# Nanobody substitutions against a butterfly Ig-like domain-containing protein

The nanobody covered a surface made largely of loops, bordered by helical residues, on an Ig-like domain-containing protein from Papilionoidea. All structures and binding outcomes here were computed rather than measured.

Target (possibly one domain of the protein): MRLNKPQIRIVTSAITGHGTFNKHLFTIGVTDSPLCRACMGEEETAAHVLLKCPEVATYRAKHLGTPGSLSEVACNIKGLLSFFGEISWLE

Starting nanobody: QVQLVESGGGLVQAGGSLRLSCAASGSTISYYNTGWYRQAPGKQRDFLAVIYSSGSIRYADSVKGRFTISRDNAKNTAYLQMNSLKVEDTAVYYCAAAALRGNSGPYWGQGTQVTVSS

The predicted pose of the binder on its target:
Amino acid sequence: MRLNKPQIRIVTSAITGHGTFNKHLFTIGVTDSPLCRACMGEEETAAHVLLKCPEVATYRAKHLGTPGSLSEVACNIKGLLSFFGEISWLE
Amino acid sequence: QVQLVESGGGLVQAGGSLRLSCAASGSTISYYNTGWYRQAPGKQRDFLAVIYSSGSIRYADSVKGRFTISRDNAKNTAYLQMNSLKVEDTAVYYCAAAALRGNSGPYWGQGTQVTVSS
Repeated sequence: MRLNKPQIRIVTSAITGHGTFNKHLFTIGVTDSPLCRACMGEEETAAHVLLKCPEVATYRAKHLGTPGSLSEVACNIKGLLSFFGEISWLE
Repeated sequence: QVQLVESGGGLVQAGGSLRLSCAASGSTISYYNTGWYRQAPGKQRDFLAVIYSSGSIRYADSVKGRFTISRDNAKNTAYLQMNSLKVEDTAVYYCAAAALRGNSGPYWGQGTQVTVSS
């Protein structure tokens, strides 16, 4: 199986909790806000987006089920890619 | 890309009211989730309220019952009605807009000052 650069980036970000999420980008000065782009009310972290955010819950259920931890998500690379693809975060 | 301009800030006595406006241009505001935030000097920017593209609304507990967010799609503008203002509501107020699909935003306005005097 071969992943392209955006797919590697998002998978690595989800596993490490860094990279493409606004909390991390804000901490390193890349963006001016840590705000979750979906719910607009909480910080955008891997845990928030993949486990908790209500505004992506339908897409999470469709592609990831009801994961209880980031470790569970890390074991489902195909679901993870489908999830971010549907919400258009792979670009 | 959407541009946002806040207005309606000013000086008001405690117990008074203000309505803030967030005028959008360059795109249709109803495409976005639109939120209001505030930042007092030396503090982090606090979430106040959000109206989603669907029309669903959420408030921070600290302002529930006193503040009301709304949107007028014909005027391409979101509003924050602030009642029963307190001195601790003094801050710069910002609106922001983001869309989930297309990985768009958040885009921020420049802010409008609200000063509540006792």

Numbering is sequential along each chain, not by an antibody scheme, and residues are the nanobody's unless labelled as the target's. Framework residues Y37, F47 and W108 initially lay against target S33, L35, M40 and G41, while CDR3 reached toward target Y59 and the C-terminus. Each variant was built on the running best, initially the starting nanobody.

## CDR1, CDR2 and the target loop around C39

Y52→N replaced a CDR2 tyrosine that hydrogen-bonded to the backbone of target C39 and rested against target C39 and E55. Relative to the running best, the variant was predicted to bind far worse. It could not be placed reliably, perhaps because asparagine, though polar, lacks the ring's reach and surface.

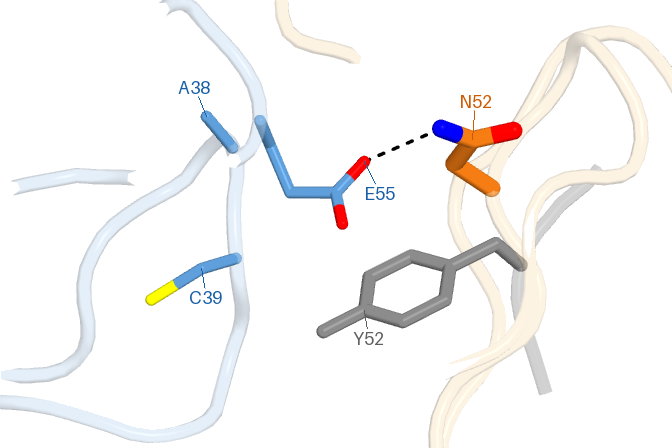
Y52→N beside target A38, C39 and E55, with the old side chain gray, the new one orange and target residues blue. Throughout, dashed lines are the polar contacts of just the one model drawn; the discussion ignores those that don't recur across predictions.

N33→D altered a CDR1 residue that hydrogen-bonded to the backbone of target A38. Binding was expected to be much weaker than the running best's, and no dependable complex emerged. Aspartate keeps asparagine's shape but loses its donor group and brings negative charge near target E55, either of which could be responsible.

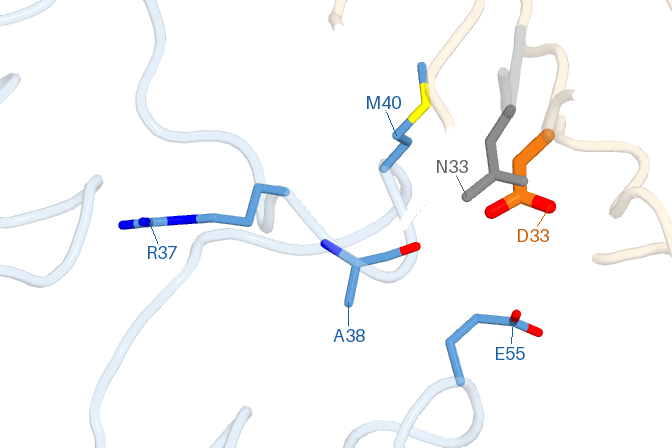
N33→D beside target R37, A38, M40 and E55.

N33→E, A99→G and R101→K came together. N33 bonded to target A38, A99 grazed target R37, and R101 hydrogen-bonded to target Y59 and the backbone of target E86. The prediction was a large loss, with the binding geometry unresolved. Glutamate again removed the donor at 33, but the other substitutions may have contributed.

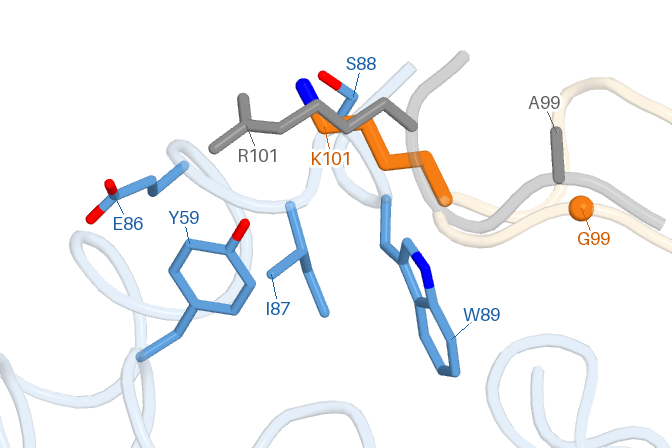
R101→K and A99→G, shown with target Y59, E86, I87, S88 and W89.

Y52→P exchanged the ring lying against target C39 and E55 for proline. The variant was dropped as a much poorer predicted binder. Its placement was uncertain; proline has no hydroxyl to offer and may also have distorted CDR2.

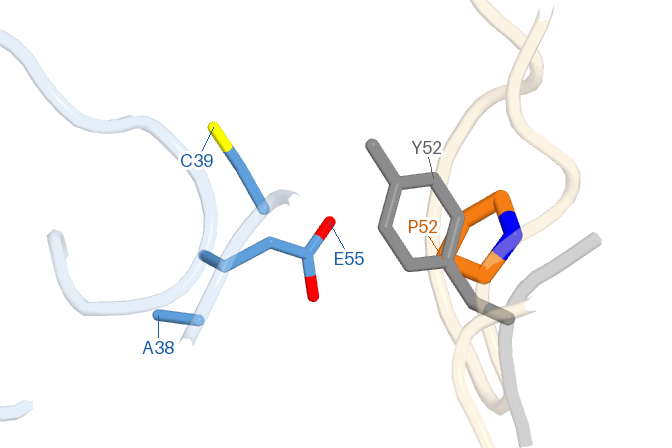
Y52→P beside target A38, C39 and E55.

## CDR3 along target R37 and M40

P106→Y replaced a CDR3 proline that only brushed target N22. The substitution was predicted to weaken the interaction. The tyrosine lay against target S33, L35, C36, R37 and M40 and hydrogen-bonded to the C36 backbone, and N33 gained contact with target M40. However, L100 lost its packing with target V56 and I87, suggesting that the ring was accommodated at the expense of the rest of CDR3.

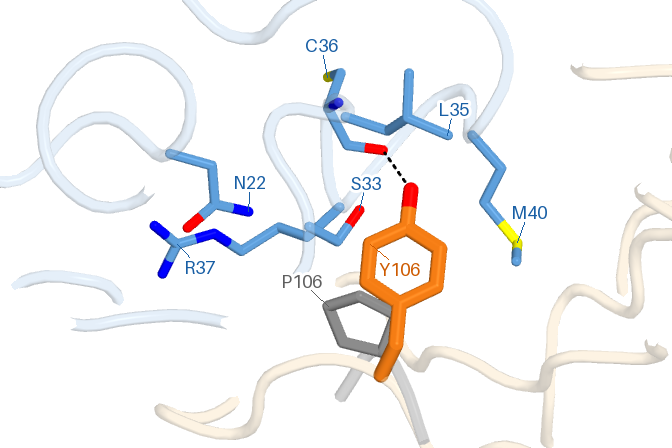
P106→Y among target N22, S33, L35, C36, R37 and M40.

A97→T, A98→G and A99→M changed consecutive alanines. A98 packed against target R37 and M40, while A97 and A99 lightly touched target M40 and R37, respectively. Relative to the running best, this variant was predicted to bind better, and all three substitutions were carried forward.

T97 and G98 made only slight contact, but M99 formed a main-chain hydrogen bond with the target R37 backbone. N103 bonded to the backbone of target E91, the G105 backbone bonded to target N22, and P106 settled against target L35. L100's packing with target A38 and an N103 bond to target R37 were lost. The loop appeared to have reseated, though no single substitution could be credited.

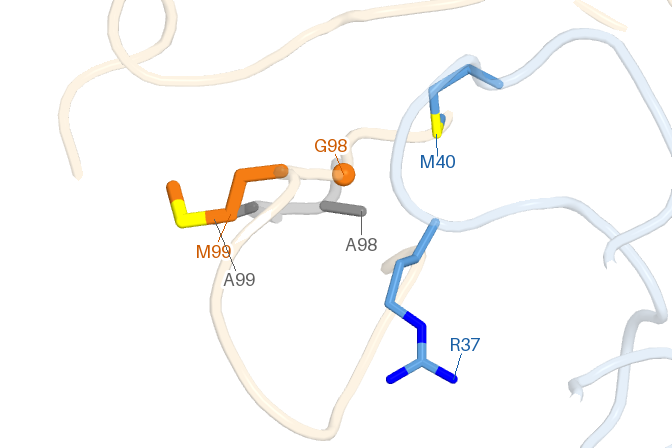
A98→G and A99→M beside target R37 and M40.

## The three CDRs around target A38 and E55

Y52→I put a branched aliphatic side chain in place of the tyrosine bonded to target C39. Binding was expected to be weaker than the running best's. Isoleucine merely grazed target E55 and lost the C39 contacts, suggesting that hydrophobicity alone was insufficient.

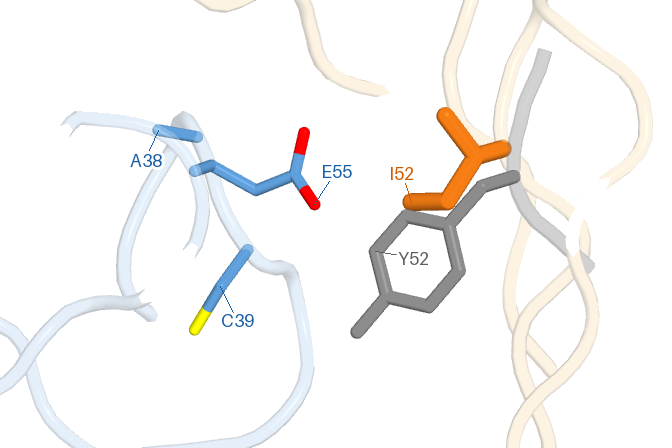
Y52→I beside target A38, C39 and E55.

N33→I, T97→S and S104→G altered the residue bonded to target A38 and residues in marginal contact with target M40 and R37, respectively. The computed result was far worse binding, without a credible pose. Isoleucine cannot make asparagine's side-chain bond, a plausible but unisolated cause.

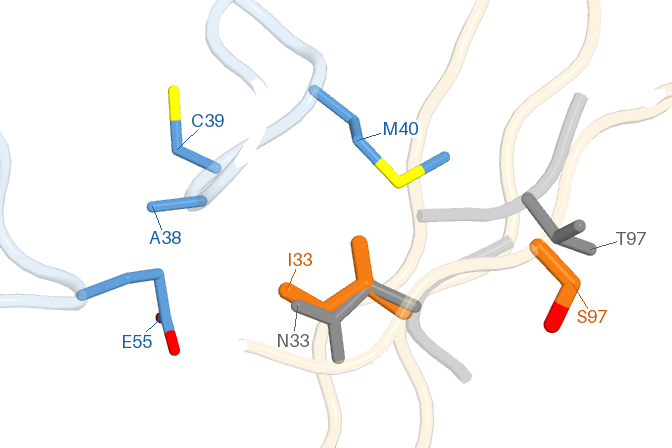
N33→I and T97→S, shown with target A38, C39, M40 and E55.

Y52→W, L100→Y and G102→E were combined. Y52 bonded to target C39; L100 packed against target V56, Y59 and I87, its backbone bonding to target W89; and G102 skimmed target R37, I87, S88 and W89. The variant was discarded for much weaker predicted binding. No reliable complex was obtained, and any of the enlarged side chains might have been responsible.

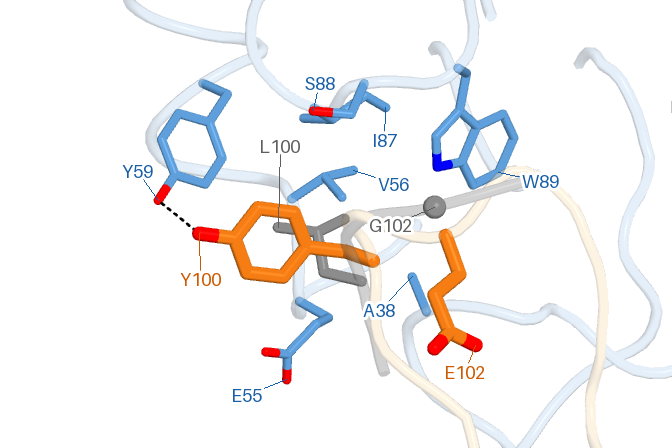
L100→Y and G102→E among target A38, E55, V56, Y59, I87, S88 and W89.

N33→I, Y52→R and R58→Y replaced the residues bonded to target A38 and C39, plus an arginine at the fringe of target G41 and E42. Together they were predicted to weaken the interaction severely, leaving no trustworthy pose. The changes at 33 and 52 could have sufficed, so little was learned about position 58.

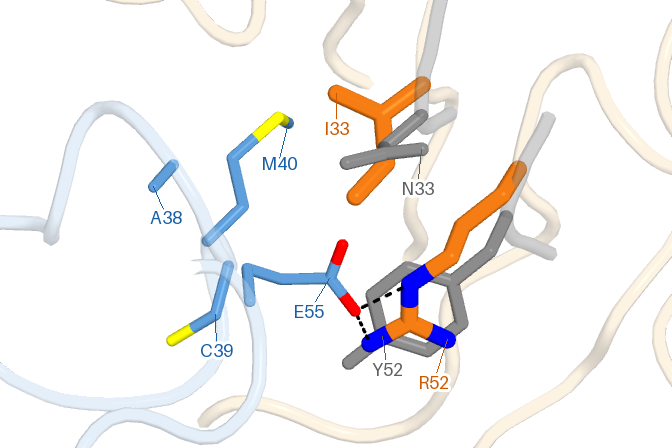
Y52→R and N33→I beside target A38, C39, M40 and E55.

G98→Y introduced a ring where glycine had scarcely met target R37 and M40. Relative to the running best, the variant was predicted to bind worse. The tyrosine packed against target R37, A38 and M40 and hydrogen-bonded to target W89, while Q44, F47 and R58 gained packing elsewhere. Yet the bonds from M99 to target R37, L100 to target W89 and R101 to target E86 disappeared, suggesting that the bulk displaced CDR3.

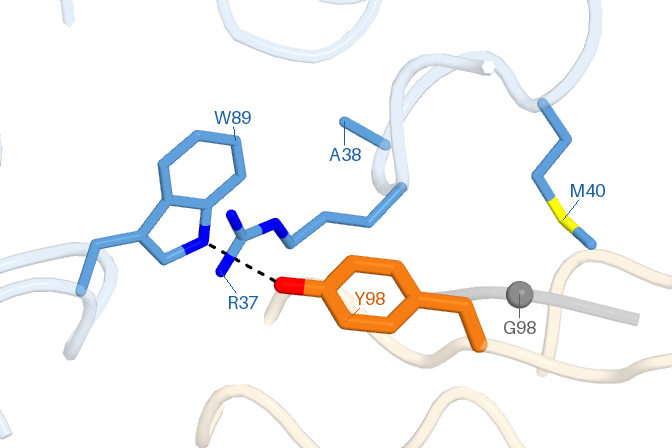
G98→Y among target R37, A38, M40 and W89.

N33→H, G35→K and G102→D changed the asparagine bonded to target A38 and the glycines bordering target M40 and target I87–W89. Binding was expected to be much weaker than the running best's, and the complex was poorly defined. Charged side chains may not have fitted at the glycine sites, although losing N33 was an equally possible cause.

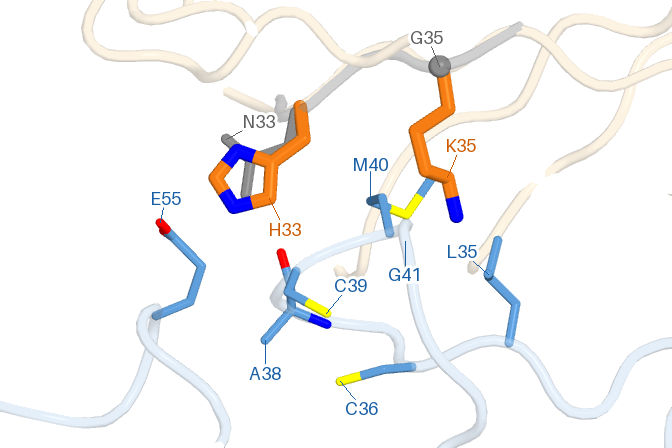
N33→H and G35→K, laid onto the earlier design's pose, with target L35, C36, A38, C39, M40, G41 and E55.

## CDR3 between target Y59 and the C-terminus

L100→Y, now alone, replaced the leucine against target V56, Y59 and I87. The prediction was better binding, and this variant became the running best. The tyrosine kept the packing with target Y59 and I87 and the backbone bond to target W89, lost target V56, and hydrogen-bonded to target Y59. R101 gave up its own bond to target Y59, while N33 gained one to target E55.

A ring with a polar tip appeared to suit this partly hydrophobic site. The earlier loss with L100→Y therefore probably arose from Y52→W, G102→E or the combination.

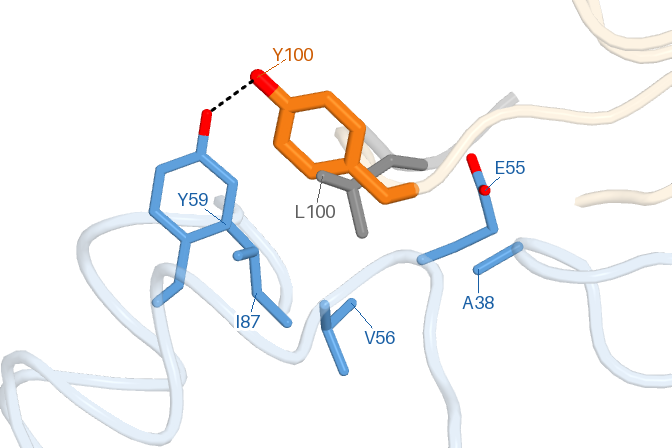
L100→Y among target A38, E55, V56, Y59 and I87.

G35→Q, G98→E and G102→L added side chains at three glycines. G35 and G98 lay loosely by target M40, and the G102 backbone now hydrogen-bonded to target R37, I87 and W89. The variant was dropped as a far weaker predicted binder. It had no reliable placement, possibly because these sites needed glycine's small size or flexibility.

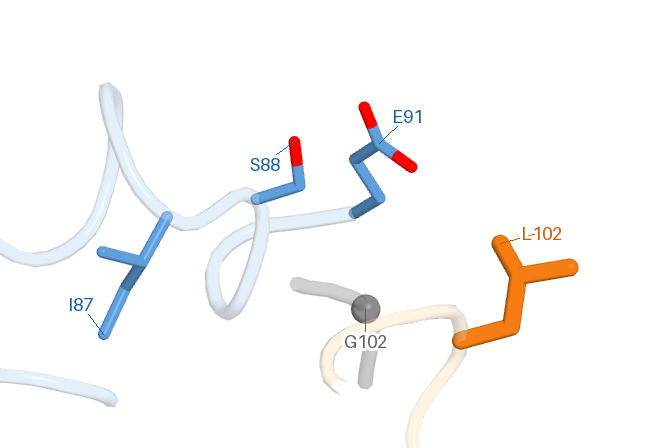
G102→L, laid onto the earlier design's pose, beside target I87, S88 and E91.

G102→F, N103→Y and G105→R altered a stretch with many backbone bonds. Besides the G102 contacts, N103 bonded to target R37 and E91 and lay against target W89, while G105 bonded to target N22. The substitutions were predicted to weaken the interaction greatly, and the pose was unresolved. Their combined bulk may have prevented the backbone's close approach.

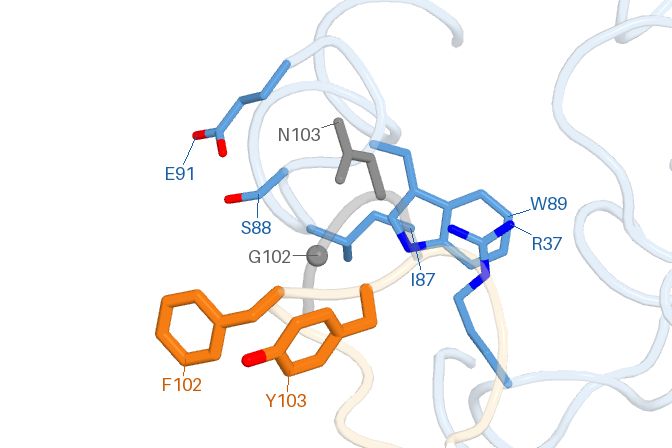
N103→Y and G102→F, laid onto the earlier design's pose, with target R37, I87, S88, W89 and E91.

## CDR2 and CDR3 around target C39 and M40

Y52→F, T97→L and G102→Y replaced the tyrosine bonded to target C39, the threonine grazing target M40 and the glycine bonded to target R37, I87 and W89. Relative to the running best, the variant was predicted to bind far worse. No convincing complex emerged, and the missing hydroxyl at 52 could not be separated from the added bulk in CDR3.

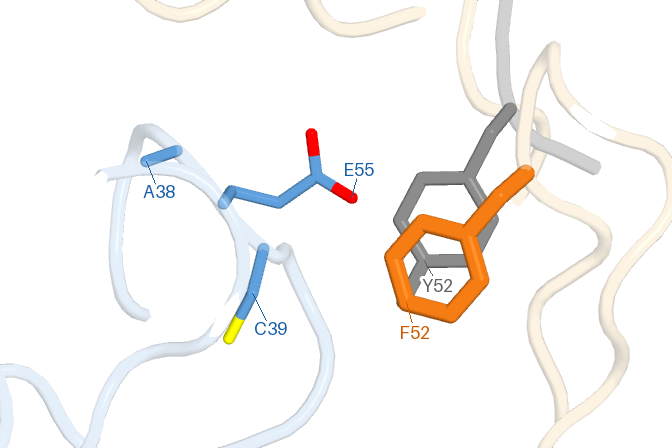
Y52→F beside target A38, C39 and E55.

P106→D replaced a proline that by now rested against target L35, R37 and M40. Binding was expected to be much weaker than the running best's, with no dependable pose. Despite the nearby target arginine, a carboxylate may have been ill suited to this largely nonpolar patch. Like tyrosine, aspartate also removed proline's backbone constraint.

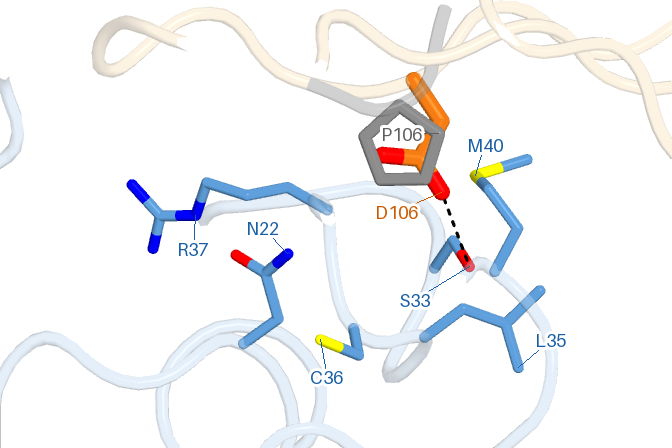
P106→D among target N22, S33, L35, C36, R37 and M40.

T97→A restored the original alanine at a position only just touching target M40. The computed result was better binding, and the variant became the running best. Alanine made the same marginal contact, so the contacts did not explain the gain. Threonine had apparently been unnecessary, at least with Y100 present.

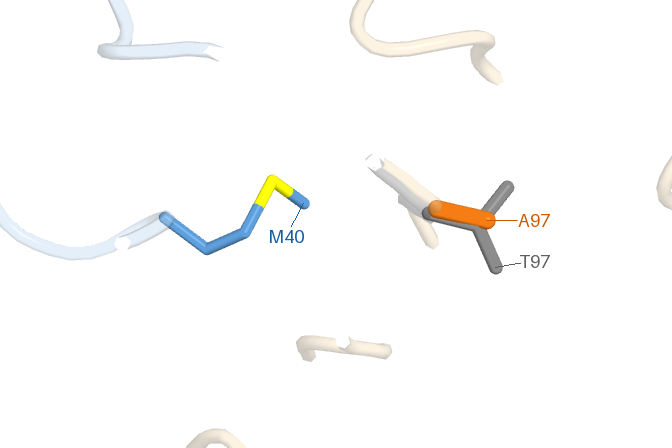
T97→A beside target M40.

G98→R, Y100→N and R101→L replaced the glycine near target R37 and M40, the tyrosine against target Y59 and I87, and the arginine bonded to target E86. The variant was discarded for far weaker predicted binding and could not be positioned reliably. Crowding at 98, loss of the ring and loss of the arginine's bond were all plausible causes.

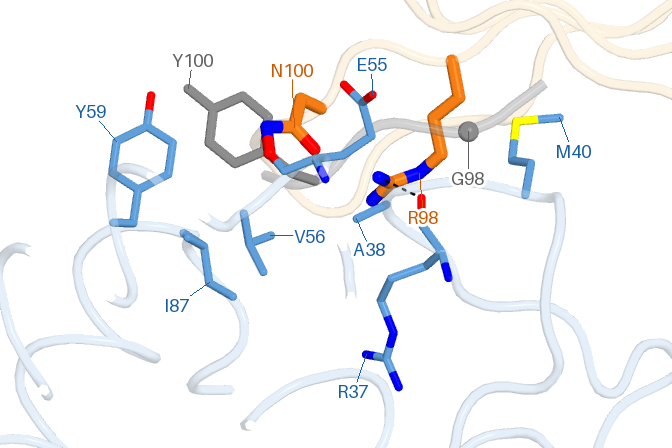
Y100→N and G98→R among target R37, A38, M40, E55, V56, Y59 and I87.

## The overall interface

The best design carried A98→G, A99→M and L100→Y. It was predicted to bind far better than the starting nanobody, with a confidently modelled interface.

Final nanobody: QVQLVESGGGLVQAGGSLRLSCAASGSTISYYNTGWYRQAPGKQRDFLAVIYSSGSIRYADSVKGRFTISRDNAKNTAYLQMNSLKVEDTAVYYCAAGMYRGNSGPYWGQGTQVTVSS

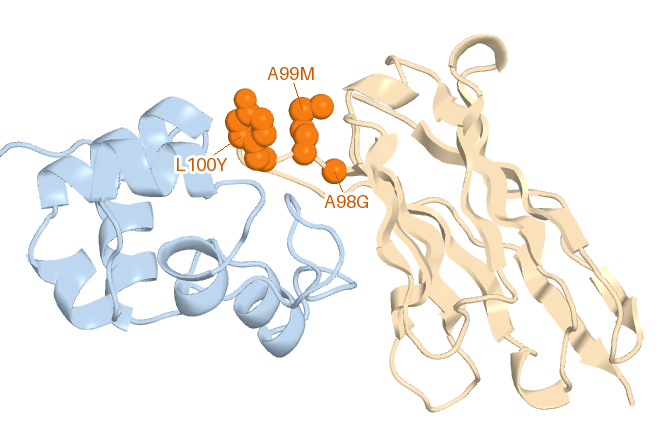
The whole final complex, with the target pale blue, the nanobody pale orange and side chains that differ from the start as orange spheres.

The predictions favored a nanobody that hydrogen-bonded extensively to the target's loop backbones. At target A38, C39 and E55, they favored asparagine at 33, a neutral donor, and tyrosine at 52, a ring with a hydroxyl. Every variant replacing either fared worse.

In CDR3, they favored small residues at 97 and 98, tyrosine at 100 against target Y59 and I87, and proline at 106 against target L35, R37 and M40. M99 bonded through its backbone, and its side chain was never tested alone. R101, G102, N103 and G105 held target E86–W89, E91, R37 and N22, although they were changed only in combinations. Y37, F47 and W108 supplied framework packing, and R58 formed a salt bridge with target E42.

The predictions disfavored acidic residues at 33 and 106 and, less certainly, larger residues at G35 and G102. They also disfavored tyrosine at 98 or 106, where new local contacts came with losses elsewhere in CDR3.